Fitting a minibinder to a surface of tyrosines and acids

A surface that mixes aromatic rings with charged groups poses a chemical puzzle. The rings offer nonpolar area to cover, but covering them can also take water away from the charges next door. Our target, an NTF2 fold immunity protein domain-containing protein from Gammaproteobacteria, has just such a surface.

Target sequence: MKRLIPFVLGLFSLSQNASGMDTPESLVKSFQADYLSWNNHALKVDSAHASIKAMELAEESYKKLLSKYTLPGFKGEPIAYGSEPAHDPQKENIISSAINGDNAIVRTEFPKPYYSPIYEYHLVKAQGRWYLNQVYLVDDEGHYPGL

Starting minibinder, 64 residues: SRFKMPYERFPQRPSPGAIEILEALANGEISPSEAAERLAELGYSRSAAKQMVLELIARMEEER

This is the structural model for those sequences.
Amino acid sequence: MKRLIPFVLGLFSLSQNASGMDTPESLVKSFQADYLSWNNHALKVDSAHASIKAMELAEESYKKLLSKYTLPGFKGEPIAYGSEPAHDPQKENIISSAINGDNAIVRTEFPKPYYSPIYEYHLVKAQGRWYLNQVYLVDDEGHYPGL
Amino acid sequence: SRFKMPYERFPQRPSPGAIEILEALANGEISPSEAAERLAELGYSRSAAKQMVLELIARMEEER
């Protein structure tokens, strides 16, 4: 008859609240998730009632999304939502990140059948917190702002 | 029946002007940079305008 008294070291729960914006990479993933939610809601409203009102509601909610992630006074690009969201935390892969003082750049690739966009997320640290300065679509000819 | 455009996966419902620009690009009537510039002038973000053009070009190259 064998007696084993298992010593259980792993019962400590690590269900800690992950800080979604402590690092450039975690901020980017948080933004991608919120952007996807914004896009899909705007698209659903537009599909049900295609109207100027649907676009105005999408613009209003996009301003709230931007206010969460950007410094006060940031002026965004015109909104762009559709059946293929520009950002998605499960499909858009971080391929590099670099921090230089209070600035950071996170690069992503979004695999698609014909063409896989490369994005550059430019971040600034202010008052101990990271913010987005801009998200660019990047190709061999330039950087195209999309926030 | 529902109106279907080859570009319905772009970020917004394309305006009639945006559809016309993309058709001109597909027909070789304007350059990619002209198309992107004209889309931005219609009110698309510069990222979205460029992406719409690049996506169309990539699809056309699959057809050759």

The binder's helix 4 runs past target Y114, Y115, L137, Y144 and P145, with the acids E77, E84, D139 and E141 nearby. A loop after the binder's helix 1 reaches target D46, I79 and Y81. Every structure and outcome here is computed, with each verdict resting on a predicted interface's score instead of a measurement.

Trial 1. Problem: Binder K50, in helix 4, lies against target L137 and Y144 and forms salt bridges with D139 and E141. What does K50R do? Solution: It is superior by the score and becomes the current lead. Arginine keeps the same partners, so no new contact explains the gain. Its broad guanidinium group may span the two acids more comfortably than lysine's single amine.

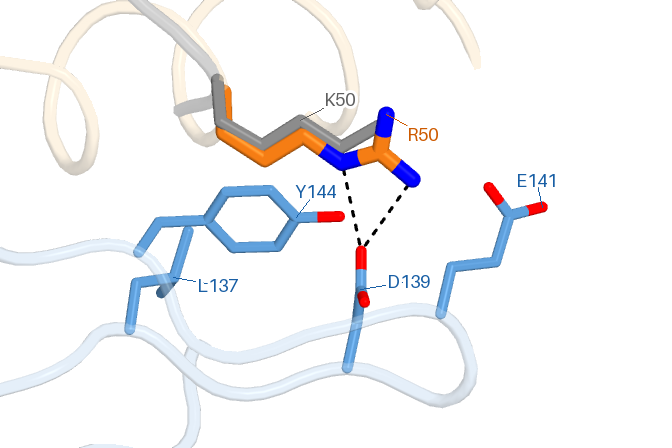
K50R is shown with the old side chain in gray, the new one in orange, and target L137, D139, E141 and Y144 in blue. Throughout, dashed lines are the polar contacts of just the one model drawn; the text follows the consensus of the predictions, so the two can differ.

Trial 2. Problem: In the current lead, E8 in helix 1 has no lasting target contact, while L54 in helix 4 rests on target Y115. How do E8L and L54F fare together? Solution: The pair is far inferior by the score and is dropped. No reliable binding arrangement is predicted. A rigid phenyl ring may crowd the space beside target Y115, though either replacement could be responsible.

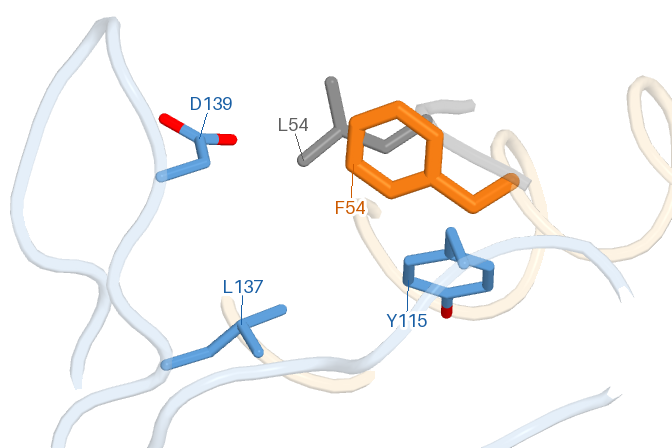
L54F is shown beside target Y115, L137 and D139.

Trial 3. Problem: Binder K4, in helix 1, has no steady partner, and E55, in helix 4, sits near the like-charged target E84. What follows from K4R with E55S? Solution: By the score this variant is inferior, so the current lead stays. R4 finds no partner, S55 only grazes target Y115, and binder R13 adds packing against target D46. Removing an apparent repulsion is not enough here, perhaps because serine is too short to offer much in return.

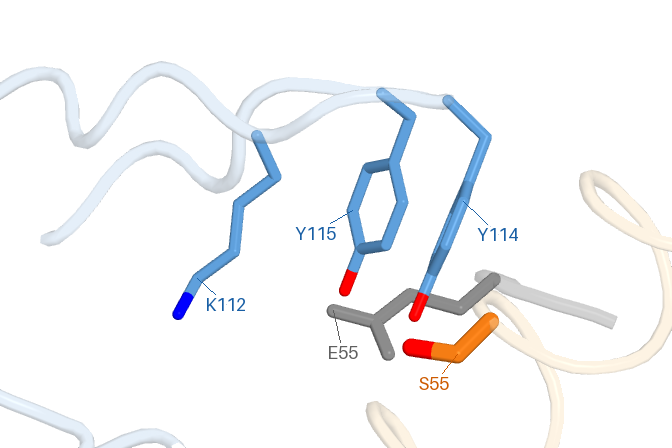
E55S is shown with target K112, Y114 and Y115.

Trial 4. Problem: Binder M5, in helix 1, makes no consistent contact, and L54 lies on target Y115. What happens with M5A and L54F? Solution: The result is far inferior by the score and is discarded. The binder cannot be placed with confidence. Two large losses now share L54F, which casts suspicion on phenylalanine, although it is not tested alone.

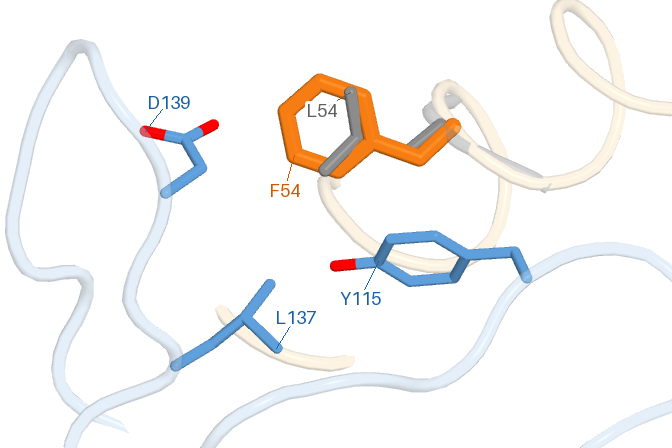
L54F is shown near target Y115, L137 and D139, with the variant laid onto the earlier design's pose.

Trial 5. Problem: Binder R50 pairs with target D139 and E141 while touching L137 and Y144, and E62, near the end of helix 4, meets target Y114. What is the effect of R50V with E62I? Solution: The score marks the pair as inferior, and neither is kept. There is no trustworthy predicted complex to inspect. Valine cannot form arginine's salt bridges, a plausible cause, but E62I may contribute.

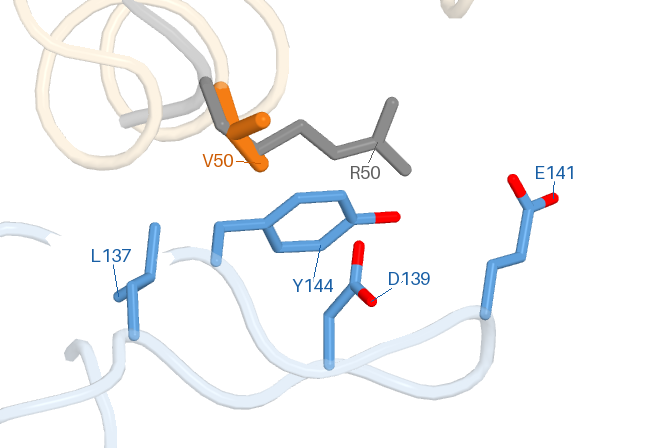
R50V is shown among target L137, D139, E141 and Y144.

Trial 6. Problem: In helix 4, binder R46 touches target P145 and holds E77 by a salt bridge and a backbone hydrogen bond, while binder Q51 hydrogen-bonds to target Y119. How do R46P and Q51E compare? Solution: Together they are superior by the score, and both enter the current lead. P46 settles against target Y144 and P145. E51 keeps the bond to target Y119, touches Y115 and gains a salt bridge with K112. Proline often suits the start of a helix, and the new charge pair may also help, but their shares cannot be separated.

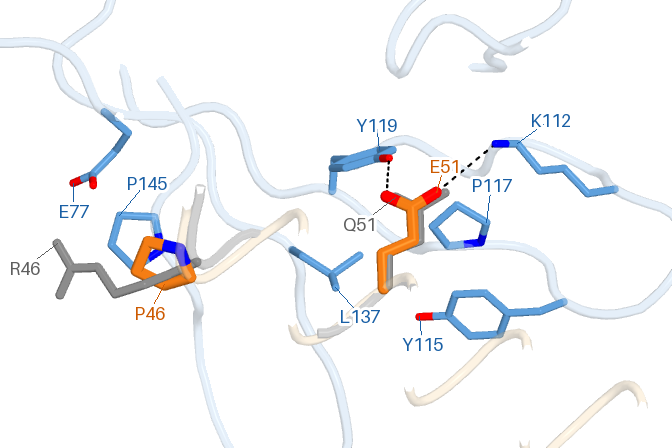
Q51E and R46P are shown with target E77, K112, Y115, Y119 and P145.

Trial 7. Problem: Binder P6, in helix 1, lacks a stable contact, and E62 leans on target Y114. What comes of P6Y with E62A? Solution: This design is superior by the score and takes over as the current lead. Y6 has no steady partner either, and A62 still meets target Y114. The contacts leave the gain unexplained, though they show that alanine can reach this ring.

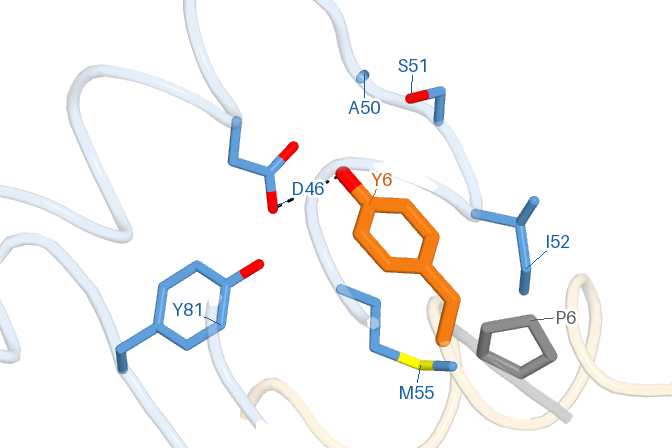
P6Y is shown with target D46, S51, I52, M55 and Y81.

Trial 8. Problem: Binder P46 sits against target Y144 and P145. What does P46F do on its own? Solution: It proves inferior by the score, so proline stays. F46 reaches target P145 but not Y144, and neighboring binder S45 loses touch with target E77. The large ring probably fits the start of the helix less neatly than compact proline.

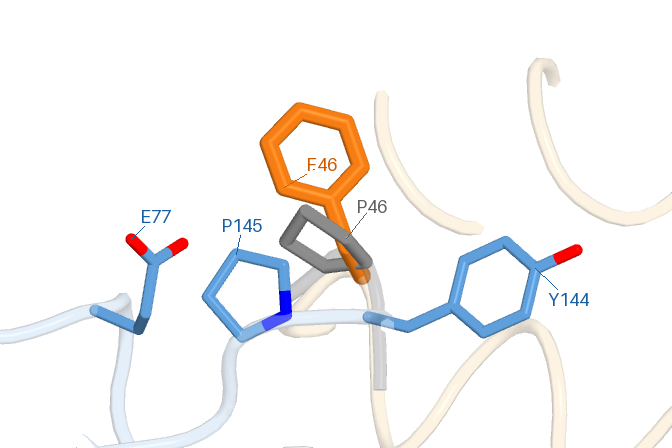
P46F is shown beside target E77, Y144 and P145.

Trial 9. Problem: Binder R9, in helix 1, has no steady contact in the current lead, and E55 remains near target E84. How do R9Y and E55R perform? Solution: The score is essentially level, and neither is adopted. Y9 stays unengaged. R55 touches target Y115 and forms a salt bridge with E84, but approaches the positive K112. The binder's loop gains backbone hydrogen bonds to target Y81 and G82, while R50 loses a hydrogen bond to target Y144. These gains and costs may cancel.

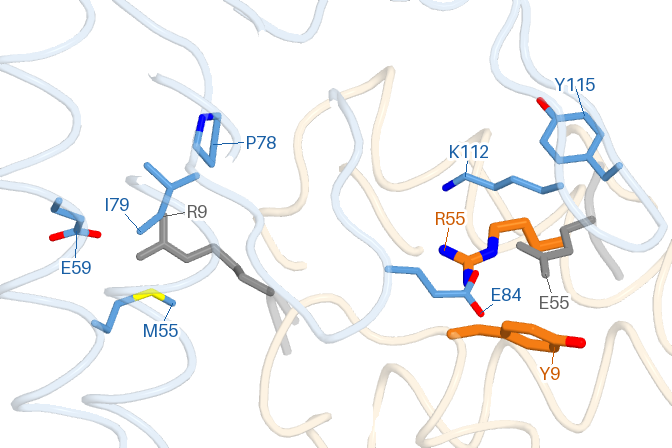
E55R and R9Y are shown with target P78, I79, E84, K112 and Y115.

Trial 10. Problem: Binder L54 now touches target Y115 and D139. What about L54M? Solution: The two designs are about equal by the score, and leucine remains. M54 keeps only target Y115, while binder P11 picks up target Y81 and binder E51 picks up target L137. Flexible methionine may adapt to a space that phenylalanine seems unable to use.

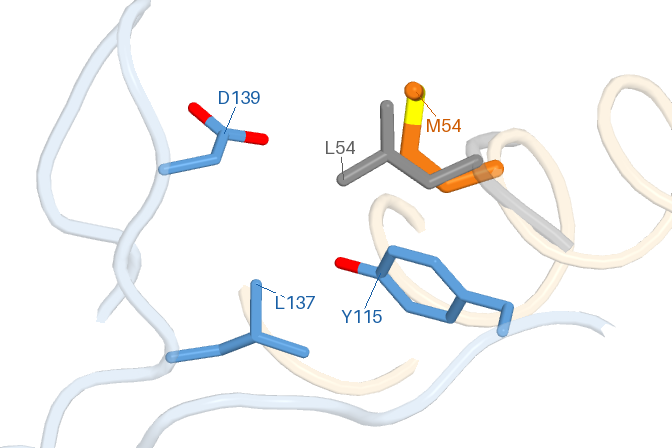
L54M is shown with target Y115, L137 and D139.

Trial 11. Problem: Binder Q12, in the loop, rests on target Y81, and E55 neighbors target E84. Where do Q12E and E55I leave the design? Solution: They leave it inferior by the score and are set aside. E12 hydrogen-bonds to target S83 instead of covering Y81, and I55 meets target Y115. Losing the ring contact may be the cost, although position 55 could also prefer a charged residue.

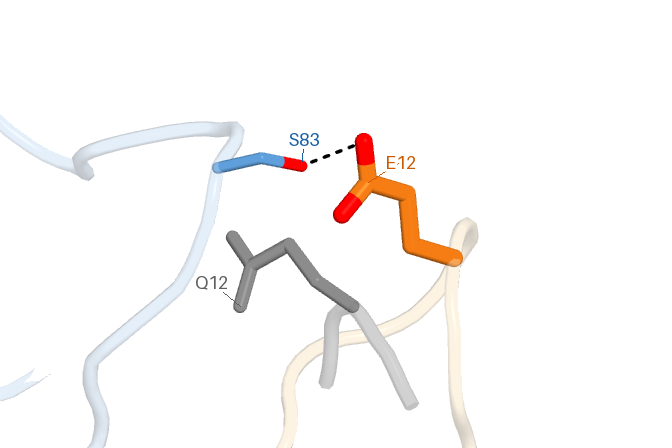
Q12E is shown near target S83, with the old binder laid onto the new pose.

Trial 12. Problem: Binder F10, in the loop, touches target A80, and P46 lies against target Y144 and P145. What do F10R and P46S bring? Solution: The variant is inferior by the score, and the current lead holds. R10 forms a salt bridge with target D46, S46 keeps proline's partners, and binder F3 and R9 reach target I52 and P78, respectively. These contacts do not explain the decline. Giving up proline's rigidity or position 10's nonpolar character might.

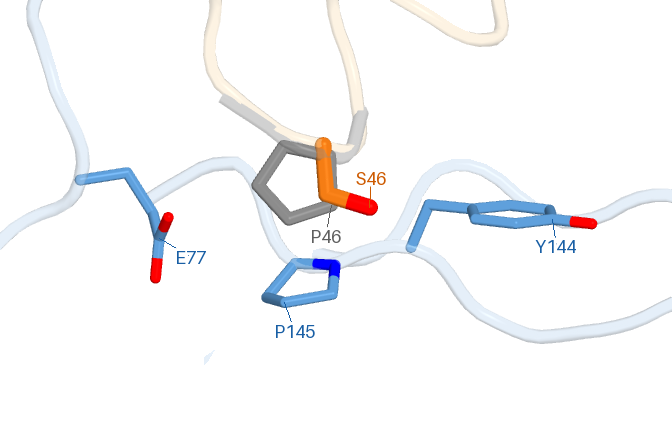
P46S is shown with target E77, Y144 and P145.

Trial 13. Problem: Binder F10 contacts target A80, while A58, in helix 4, sits against target Y114 and Y115. How does F10Q with A58Q turn out? Solution: Inferior by the score, this pair goes no further. Q10 only brushes target A80 and Y81, and Q58 retains target Y115 but loses Y114. Both replacements put a polar amide where nonpolar packing was, and either may loosen the fit.

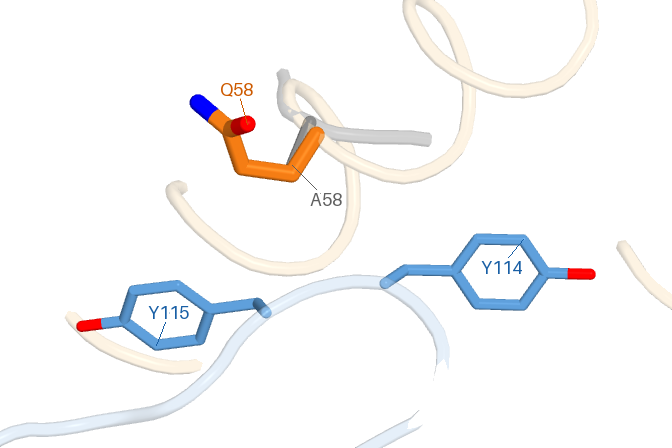
A58Q is shown beside target Y114 and Y115.

Trial 14. Problem: Binder F10 still meets target A80, and R59, in helix 4, lies along target Y114. What results from F10L and R59I? Solution: The score rates them superior, and both join the current lead. L10 has no steady target contact, I59 stays on target Y114, and binder Q12 gains a backbone hydrogen bond with target Y81. Isoleucine may suit the ring better, or leucine may let the loop settle.

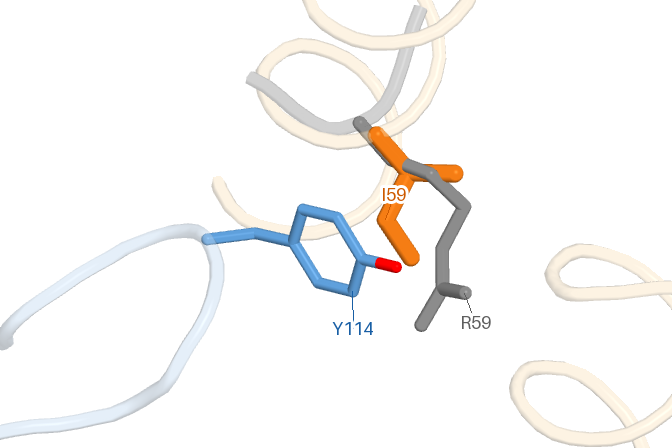
R59I is shown against target Y114.

Trial 15. Problem: Binder R13, in the loop, forms a salt bridge with target D46, and S47, in helix 4, bonds backbone to backbone with target P145. What is the verdict on R13D with S47A? Solution: The combination is inferior by the score and is not kept. A47 preserves the backbone bond and adds contact with target Y144. D13 has no stable partner, and binder Q12 loses its hydrogen bond to target I79. Reversing the charge that faces target D46 is the likelier cause, though it is not isolated.

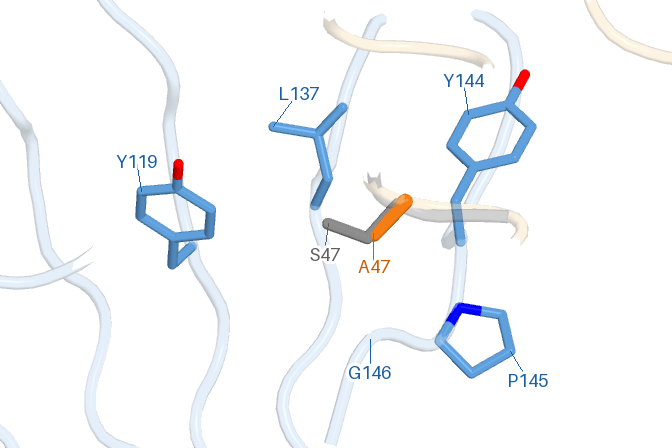
S47A is shown with target Y119, L137, Y144, P145 and G146.

Trial 16. Problem: Binder Q12 touches target M55, A80 and Y81 and hydrogen-bonds to the backbone of I79 and Y81. Binder E51 pairs with target K112, touches P117 and hydrogen-bonds to Y119. What do Q12M and E51L change? Solution: They are superior by the score and form the new current lead. M12 lies across target M55, I79, A80 and Y81, keeping the backbone-to-backbone bond with Y81. L51 covers target Y115 and P117, while binder E55 takes over the salt bridge to target K112. Nonpolar packing at one or both sites apparently outweighs the lost hydrogen bonds.

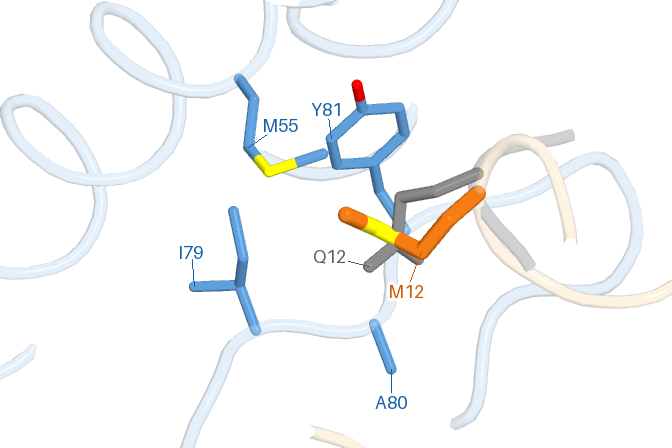
Q12M is shown among target M55, I79, A80 and Y81.

Trial 17. Problem: Binder S47 shares a backbone hydrogen bond with target P145, and R50 pairs with target D139 and E141 while resting on L137 and Y144. How do S47V and R50I fare? Solution: By the score they are far inferior, and both are rejected. V47 touches target L137, Y144, P145 and G146, and I50 keeps target L137 and Y144, but the backbone bond and salt bridges vanish and nearby packing shifts. Nonpolar contact probably cannot replace those polar links, in line with trial 5.

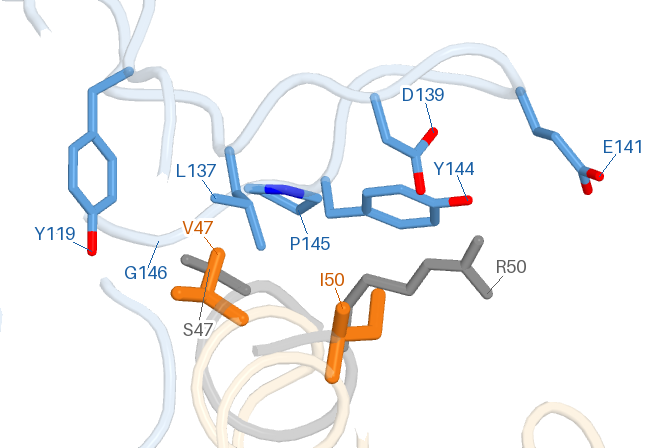
S47V and R50I are shown with target L137, D139, E141, Y144, P145 and G146.

The best design overall comes from trial 16 and carries P6Y, F10L, Q12M, R46P, K50R, Q51L, R59I and E62A relative to the start. It is far superior to the starting binder by the score, and its interface is predicted with confidence.

Final sequence: SRFKMYYERLPMRPSPGAIEILEALANGEISPSEAAERLAELGYSPSAARLMVLELIAIMEAER

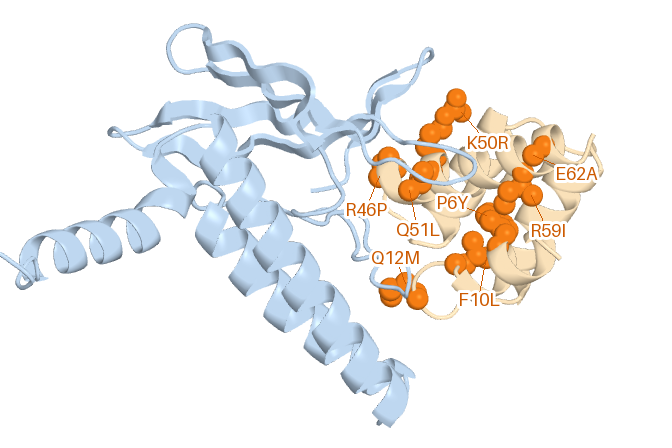
The whole final complex is shown with the target in pale blue, the binder in pale orange, and side chains that differ from the start as orange spheres.

What does this target want from a binder? The predictions favor a few polar anchors surrounded by well-fitted nonpolar side chains. The clearest anchor is arginine at binder position 50, facing target D139 and E141. Paired replacements also support keeping binder R13 opposite target D46, along with the backbone hydrogen bonds from binder positions 47 and 12 to target P145 and Y81.

Around these anchors, the favored binder has methionine at 12 across target M55 and I79 to Y81, proline at 46 beside target Y144 and P145, and leucines at 51 and 54 on target Y115, with methionine tolerated at 54. Binder A58, I59 and A62 cover target Y114. Most of these choices are tested in pairs, so their individual worth is uncertain. Binder position 55 lies between target E84 and K112, where either charge appears workable.

The predictions argue against phenylalanine at binder position 46 and probably at 54. Less directly, they disfavor branched nonpolar residues at 50, acids at 12 or 13, and polar replacements at 10 or 58.